A tryptophan sits on a helix of the target, one turn from an arginine and beside the edge of a β-strand. This is the site where a nanobody (VHH) is modelled against a YgjP-like metallopeptidase domain-containing protein from Oscillatoriales.

The target sequence: MTTSKSPTDYQITIAQIPVQVIRKSIKNLHIGVYPPEGRVRVAAPLHFTDDNIRLAIISRLSWIKKHQAKFAAQPRQSPR

The starting nanobody: QVQLVESGGGLAKPGGSLRLSCVATGTVHELLLMGWYRQAPGKDRELVAEITKSGNTKYADSVKGRFTISRDDAKNAVYLQMSDLKSEDTAVYYCNIWDLIDRGYGFTVYDYWGQGTRVTVSS

Backbone model:
Amino acid sequence: MTTSKSPTDYQITIAQIPVQVIRKSIKNLHIGVYPPEGRVRVAAPLHFTDDNIRLAIISRLSWIKKHQAKFAAQPRQSPR
Amino acid sequence: QVQLVESGGGLAKPGGSLRLSCVATGTVHELLLMGWYRQAPGKDRELVAEITKSGNTKYADSVKGRFTISRDDAKNAVYLQMSDLKSEDTAVYYCNIWDLIDRGYGFTVYDYWGQGTRVTVSS
Repeated sequence: MTTSKSPTDYQITIAQIPVQVIRKSIKNLHIGVYPPEGRVRVAAPLHFTDDNIRLAIISRLSWIKKHQAKFAAQPRQSPR
Repeated sequence: QVQLVESGGGLAKPGGSLRLSCVATGTVHELLLMGWYRQAPGKDRELVAEITKSGNTKYADSVKGRFTISRDDAKNAVYLQMSDLKSEDTAVYYCNIWDLIDRGYGFTVYDYWGQGTRVTVSS
């Protein structure tokens, strides 16, 4: 049984962080952390490998986790 | 804008040595990865060596034990010391760097390439 996957829109796991990879006809790699859950998305040039993406993500792992924690704190804080 | 200036190529005899240099000029932020690729006539470009900011290295099997990559972050430079050169090492060698820039809600890796420097190894 094979699951359906898009070769240009898929997920990988890096240091226990799920990362959505979207491959595009672009020159540079872009990584963002998005609300509400702190989802990590990568817009990757077609020639970047998954190993290239891992290197970039690992180089900013603390930054990613910090932003994920920021999103997890919102909006769970109730005003009085 | 980043520009790469390559030097150190040329003619060598088998068993000889050459040292390639590549300096990144302009506004450089964080050089995440620096490396060297090569392309021989009629062949695909291949990785020769790369070095991360933390100092981790990777080499093509064909050059292990003969080539050494290093970087100097104060000069924004990467070097390839080539020893025990063989005719199979004849190629155009390209410097490659990744400059990483933080951008508010994310970050971007910019992929820069040199124009290439020719290395010819012949008797």

All interfaces here are generated by a model, and their effects on binding are predicted rather than measured. Numbering runs sequentially along each chain and follows no antibody scheme.

At the start, the binder's CDR3 pairs backbone to backbone with the target strand at L29, I31 and V33, while CDR1 and CDR2 rest against the helical surface around target L55. Each design makes one substitution in the baseline, the best binder so far, and is compared with it.

Binder F107 in CDR3 forms a backbone hydrogen bond with target I31 and nestles its ring among I31, A56, R60, W63 and I64. What does F107L do? It scores far below the baseline, and the nanobody can no longer be placed reliably. Leucine is also hydrophobic, so the likely shortfall is the size and flat shape of the ring.

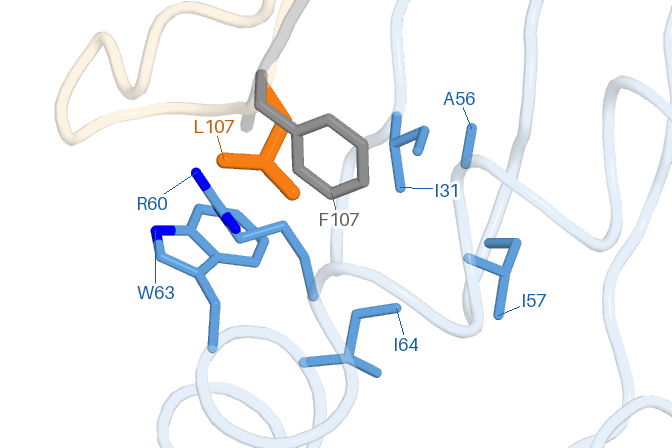
Binder F107L with target I31, A56, I57, R60, W63 and I64; in close-ups the old side chain is gray, the new one orange and target residues blue. Dashes in these pictures mark polar contacts in a single prediction; only those that persist from model to model count as bonds in the text.

Next door, binder T108 lies against target H30 and hydrogen-bonds to it. How does T108H fare? The substitution is predicted to be severely damaging. No trustworthy arrangement of the complex emerges, but threonine's branched side chain favors extended backbones, and a bulkier histidine may both crowd H30 and unsettle the strand pairing.

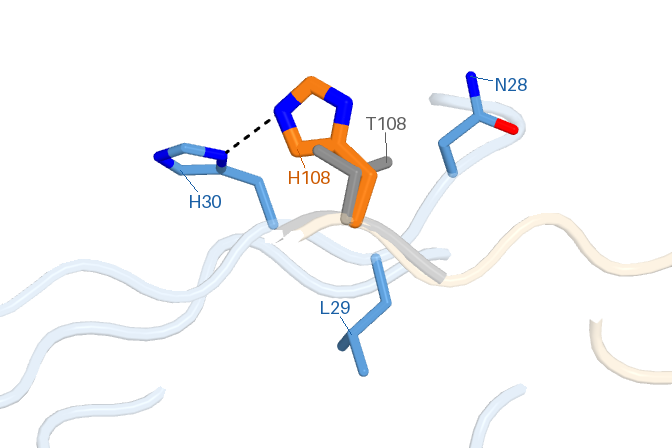
Binder T108H beside target N28, L29 and H30.

Binder Y105, also in CDR3, pairs its backbone with target V33. What follows from Y105E? The design comes out behind in the prediction. The backbone bond disappears, and the glutamate only grazes target G32, V33 and W63, suggesting that an aromatic side chain helps hold this stretch of loop in place.

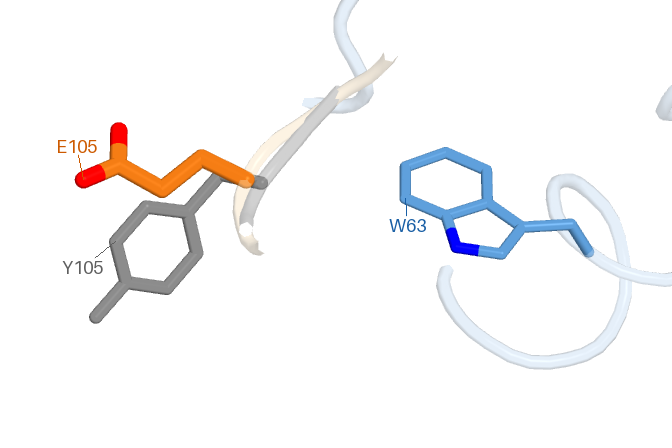
Binder Y105E near target W63.

Binder L100 in CDR3 leans on target R60. What is the effect of L100Y? It is expected to reduce affinity sharply, and the binding mode becomes uncertain. The longer, stiffer tyrosine may not fit where leucine meets the arginine, though there are no dependable contacts to confirm this.

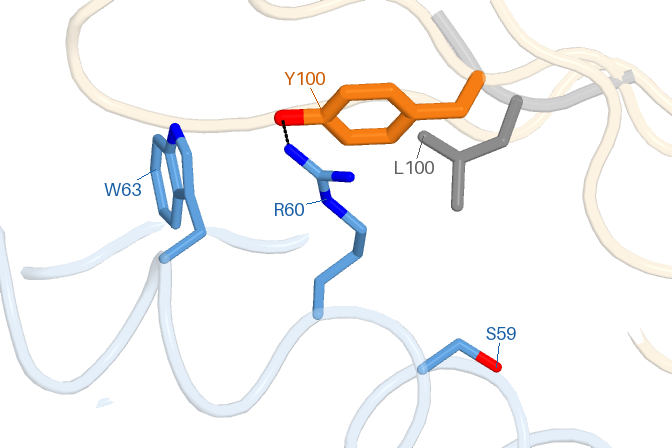
Binder L100Y with target S59, R60 and W63.

At the base of CDR3, binder W98 covers target F48 and N52. What happens with the small, polar side chain of W98N? It is predicted to be neutral, and the baseline keeps tryptophan. Asparagine merely brushes F48, and binder L32 loses touch with target L55. The contacts do not explain why these losses cost so little.

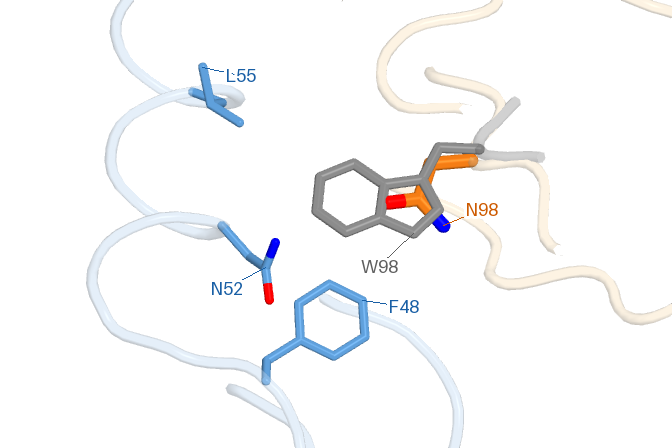
Binder W98N with target F48, N52 and L55.

Binder G106 in CDR3 makes only glancing contact with target I31, G32 and W63. Does G106S change anything? The design scores level with the baseline and is not kept. Serine touches the same residues just as lightly. The backbone of binder G104 gains a hydrogen bond to target H67 while binder L32 leaves target L55, changes that may offset each other.

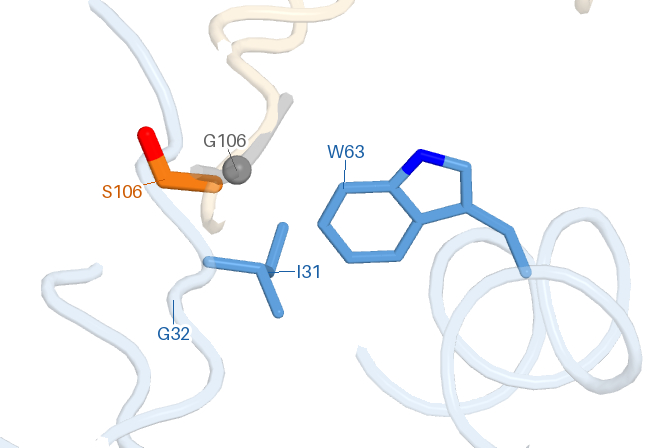
Binder G106S beside target I31, G32 and W63.

Over in CDR1, binder L33 rests on target L55. How does L33F compare? It comes out far behind in the prediction, with no well-defined placement on the target. A plausible reading is that the two leucines already fit closely and leave little room for a phenyl ring.

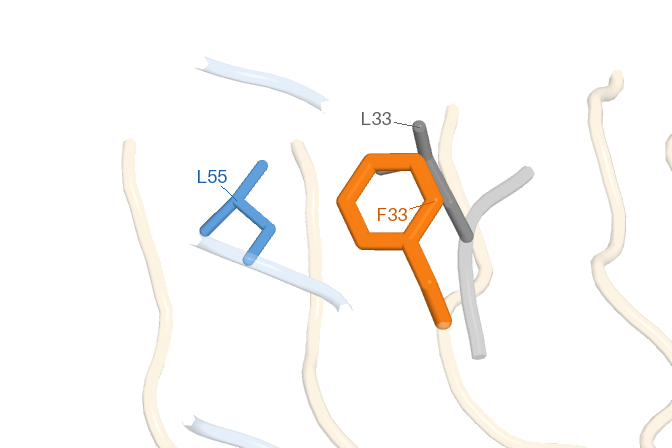
Binder L33F facing target L55.

Binder D102 in CDR3 forms a salt bridge with target R60. What comes of exchanging charge for a ring in D102Y? The substitution is predicted to be beneficial, and it enters the baseline. Tyrosine hydrogen-bonds to R60 and lies against both R60 and W63 of the target. This mix of polar and aromatic contact seems to outweigh losses elsewhere: binder L32 parts from target L55 and A56, and binder F107 from A56.

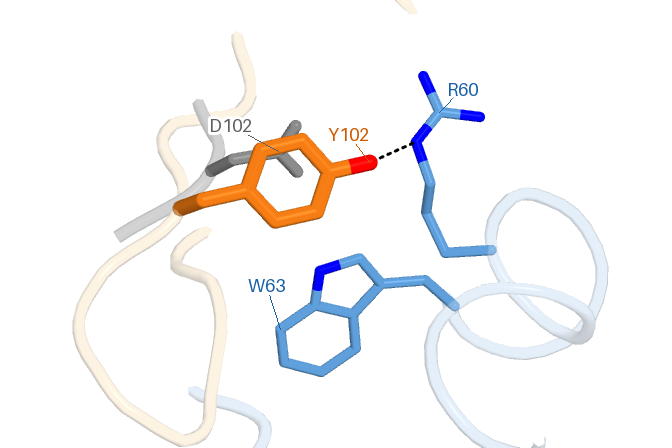
Binder D102Y with target R60 and W63.

In this baseline, binder F107 still pairs with target I31 and fits among I31, R60, W63 and I64. Where does F107T land? Far below the baseline in the prediction, and without a reliable bound structure. Threonine suits a strand, but it is probably too small and polar for the space between the target's strand and helix.

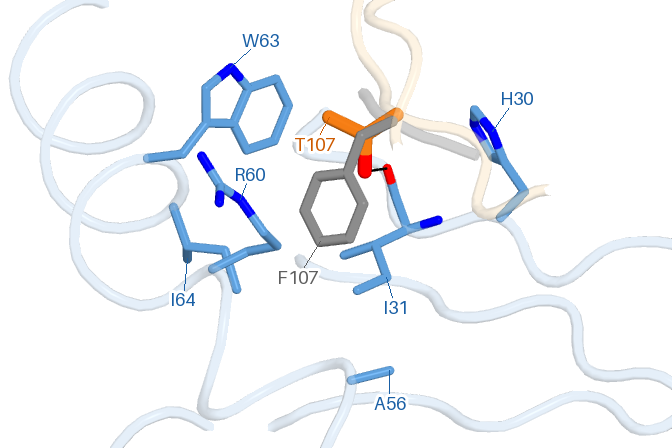
Binder F107T with target H30, I31, A56, R60, W63 and I64.

Near the end of CDR3, binder D111 has a backbone hydrogen bond with target N28, a hydrogen bond to H47 and contact with F48. What does removing its charge with D111N do? It is predicted to be deleterious. Asparagine retains the N28 and F48 contacts but drops the H47 bond, while binder L32 gains contact with target S59. Whether the lost bond is responsible is unclear.

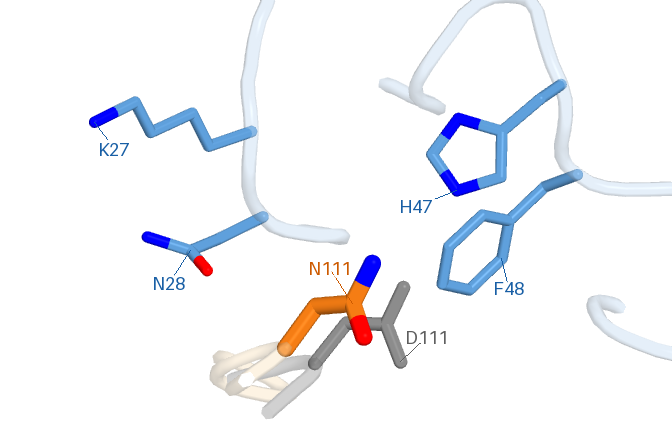
Binder D111N with target K27, N28, H47 and F48.

The ring of binder F107 now shares target R60 and W63 with binder Y102, besides touching target I31 and I64. How does F107L behave in this setting? Again it scores far below the baseline. This time the contacts can be read: leucine keeps the backbone bond and touches I31, R60 and W63, but misses I64, and Y102 stops lying against R60. Phenylalanine apparently fills the pocket more deeply and may support its neighbor.

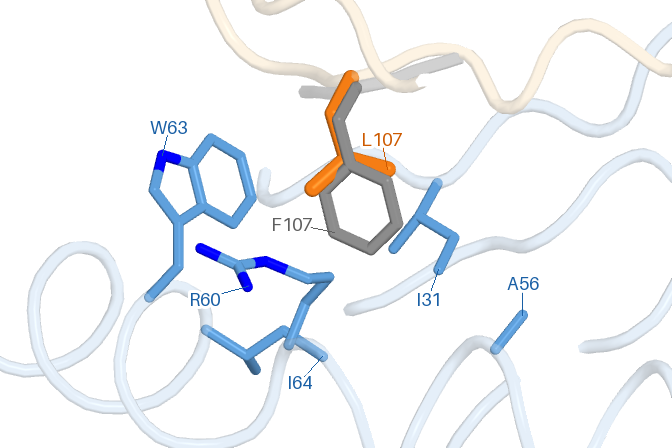
Binder F107L with target I31, A56, R60, W63 and I64.

Binder G106 still skims target I31, G32 and W63. What does G106S do alongside Y102? Here it comes out ahead in the prediction and is carried forward. Serine's own contacts remain faint, but binder Y105 now settles against target H67 and K70. Being less flexible than glycine, serine may steer the loop toward the helix. A substitution that is neutral in one background can thus help in another.

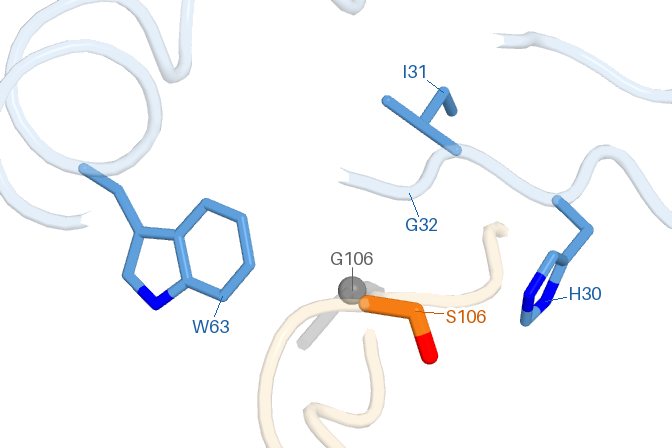
Binder G106S with target H30, I31, G32 and W63.

Binder D111 at this point hydrogen-bonds to target H47 and touches F48. What should we expect of D111P? It is expected to enhance affinity, and it joins D102Y and G106S in the baseline. Proline gives up the H47 bond, which is therefore dispensable, and sits against target N28 and F48. Its nonpolar ring probably suits F48 and may stiffen the end of CDR3, neither of which asparagine would do as well.

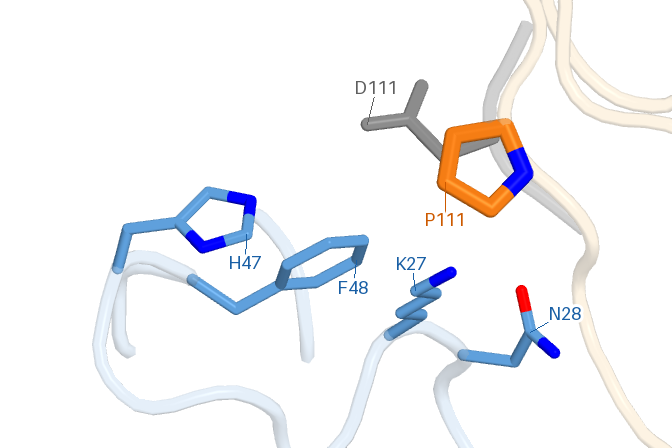
Binder D111P with target K27, N28, H47 and F48.

Binder Y102 now hydrogen-bonds to target R60 and lies on W63. How does Y102K turn out? The design scores below the baseline. Lysine still reaches W63, but brings its positive charge close to R60. The likely repulsion is evidently not repaid by renewed contacts of binder L32 with target L55 and binder F107 with target A56.

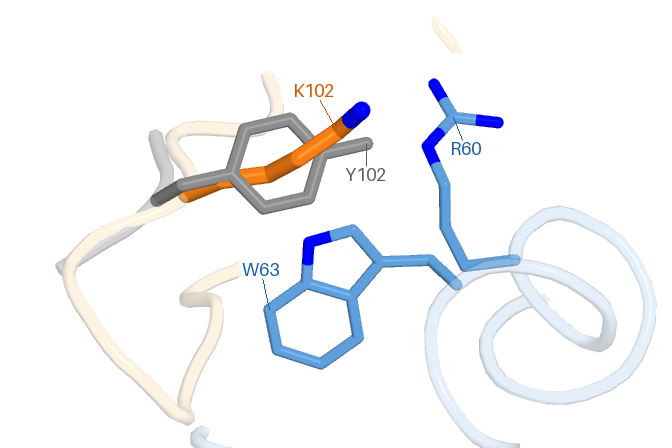
Binder Y102K beside target R60 and W63.

What if Y102G removes the binder side chain that meets target R60 and W63 altogether? The prediction puts this design behind. Glycine makes no lasting contact with the target. Binder L32 and F107 gain target A56, and the binder G104 backbone bonds to target H67, but these adjustments appear not to replace the tyrosine.

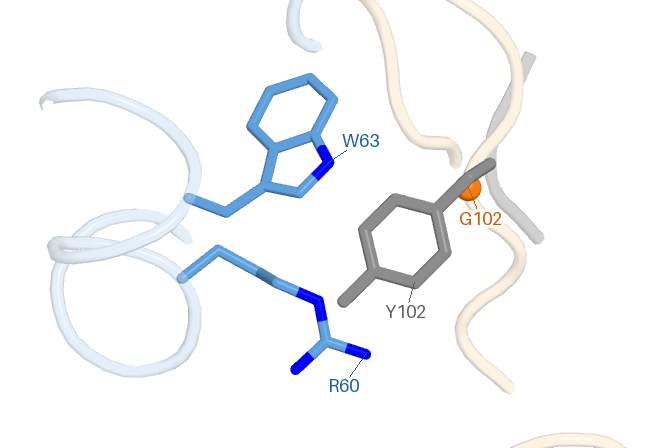
Binder Y102G near target R60 and W63.

Binder Y105 pairs with target V33 and by now spreads its ring across H67, K70 and F71. What happens when Y105F takes away the hydroxyl? It is predicted to be tolerated, with no clear gain, so tyrosine stays. Phenylalanine preserves all these contacts. Together with the glutamate result, this suggests that the ring matters more than the hydroxyl.

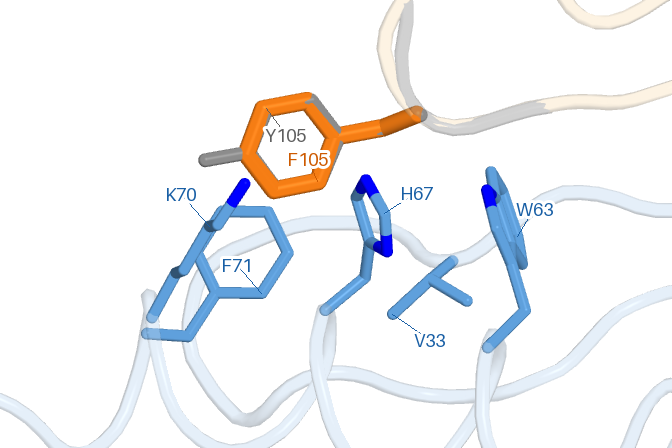
Binder Y105F with target V33, W63, H67, K70 and F71.

Y102D replaces the binder tyrosine on target R60 and W63 with the original aspartate. How does it do with S106 and P111 present? The reversion is predicted to be strongly deleterious. The salt bridge with R60 returns, but the contact with W63 goes, and binder Y105 slips off target K70. Charge pairing seems a poor trade for the ring, although the contacts do not fully explain why aspartate costs more than glycine.

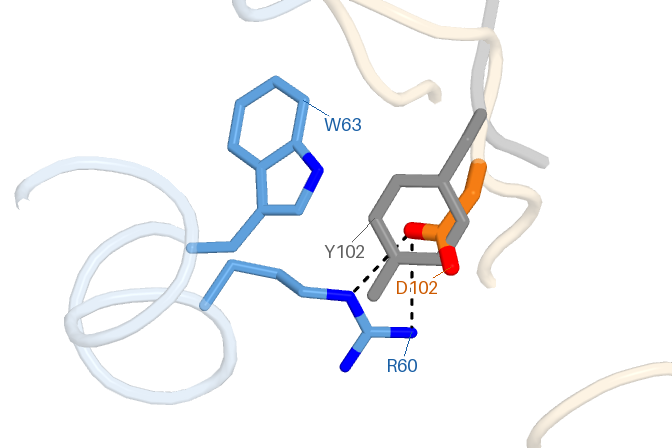
Binder Y102D with target R60 and W63.

Binder W98 now spans target F48, N52 and L55. What does the smaller hydrophobic side chain of W98L bring? The design scores far below the baseline. Leucine holds only F48. Binder L32 shifts from target S59 to L55 and A56, binder K58 forms a salt bridge with target D51, and binder Y105 loses target K70, hinting that the whole nanobody shifts. Since asparagine is tolerated in the starting design, size alone is no explanation, and the background may matter.

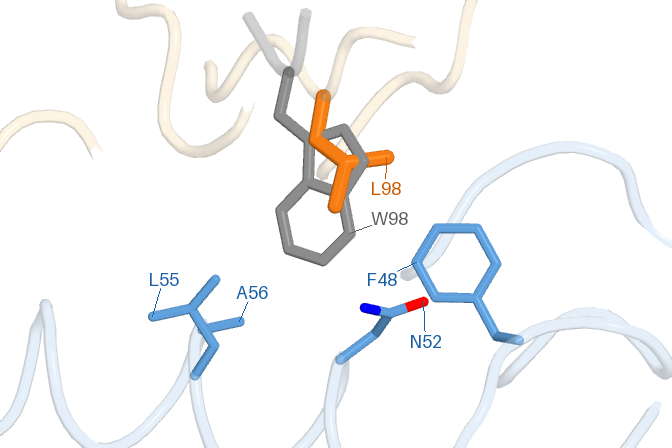
Binder W98L with target F48, N52, L55 and A56.

The best design overall carries D102Y, G106S and D111P, all in CDR3. It scores far above the starting nanobody, and its interface is predicted with confidence.

Its sequence: QVQLVESGGGLAKPGGSLRLSCVATGTVHELLLMGWYRQAPGKDRELVAEITKSGNTKYADSVKGRFTISRDDAKNAVYLQMSDLKSEDTAVYYCNIWDLIYRGYSFTVYPYWGQGTRVTVSS

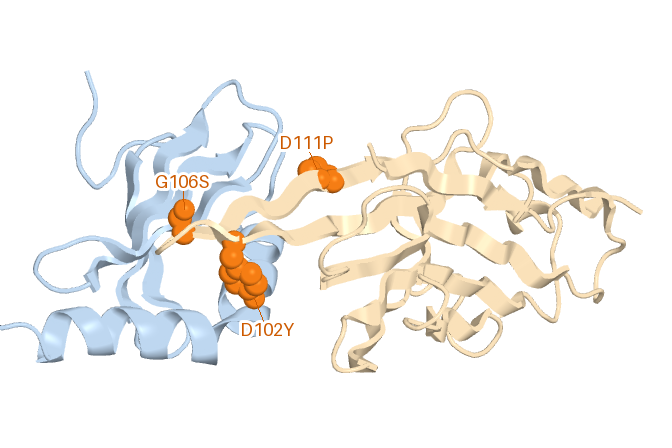
The final complex, with the target pale blue, the binder pale orange and the side chains from D102Y, G106S and D111P as orange spheres.

For this target, the predictions favor a CDR3 that pairs with the strand at target L29, I31 and V33 while laying aromatic rings against the neighboring helix. On the binder, that means phenylalanine at 107 to reach target I64, tyrosine at 102 to engage target R60 and W63, and tyrosine or phenylalanine at 105 for target H67, K70 and F71. They also favor serine at 106 once Y102 is present, proline at 111 beside target F48, and, in the final background, tryptophan over leucine at 98.

The predictions disfavor enlarging binder L33, L100 or T108 to the ring-bearing residues tried, shrinking F107, or placing glutamate at 105 or asparagine at 111. At binder position 102, they argue against glycine and against a charge of either sign, even one that pairs with the target's arginine.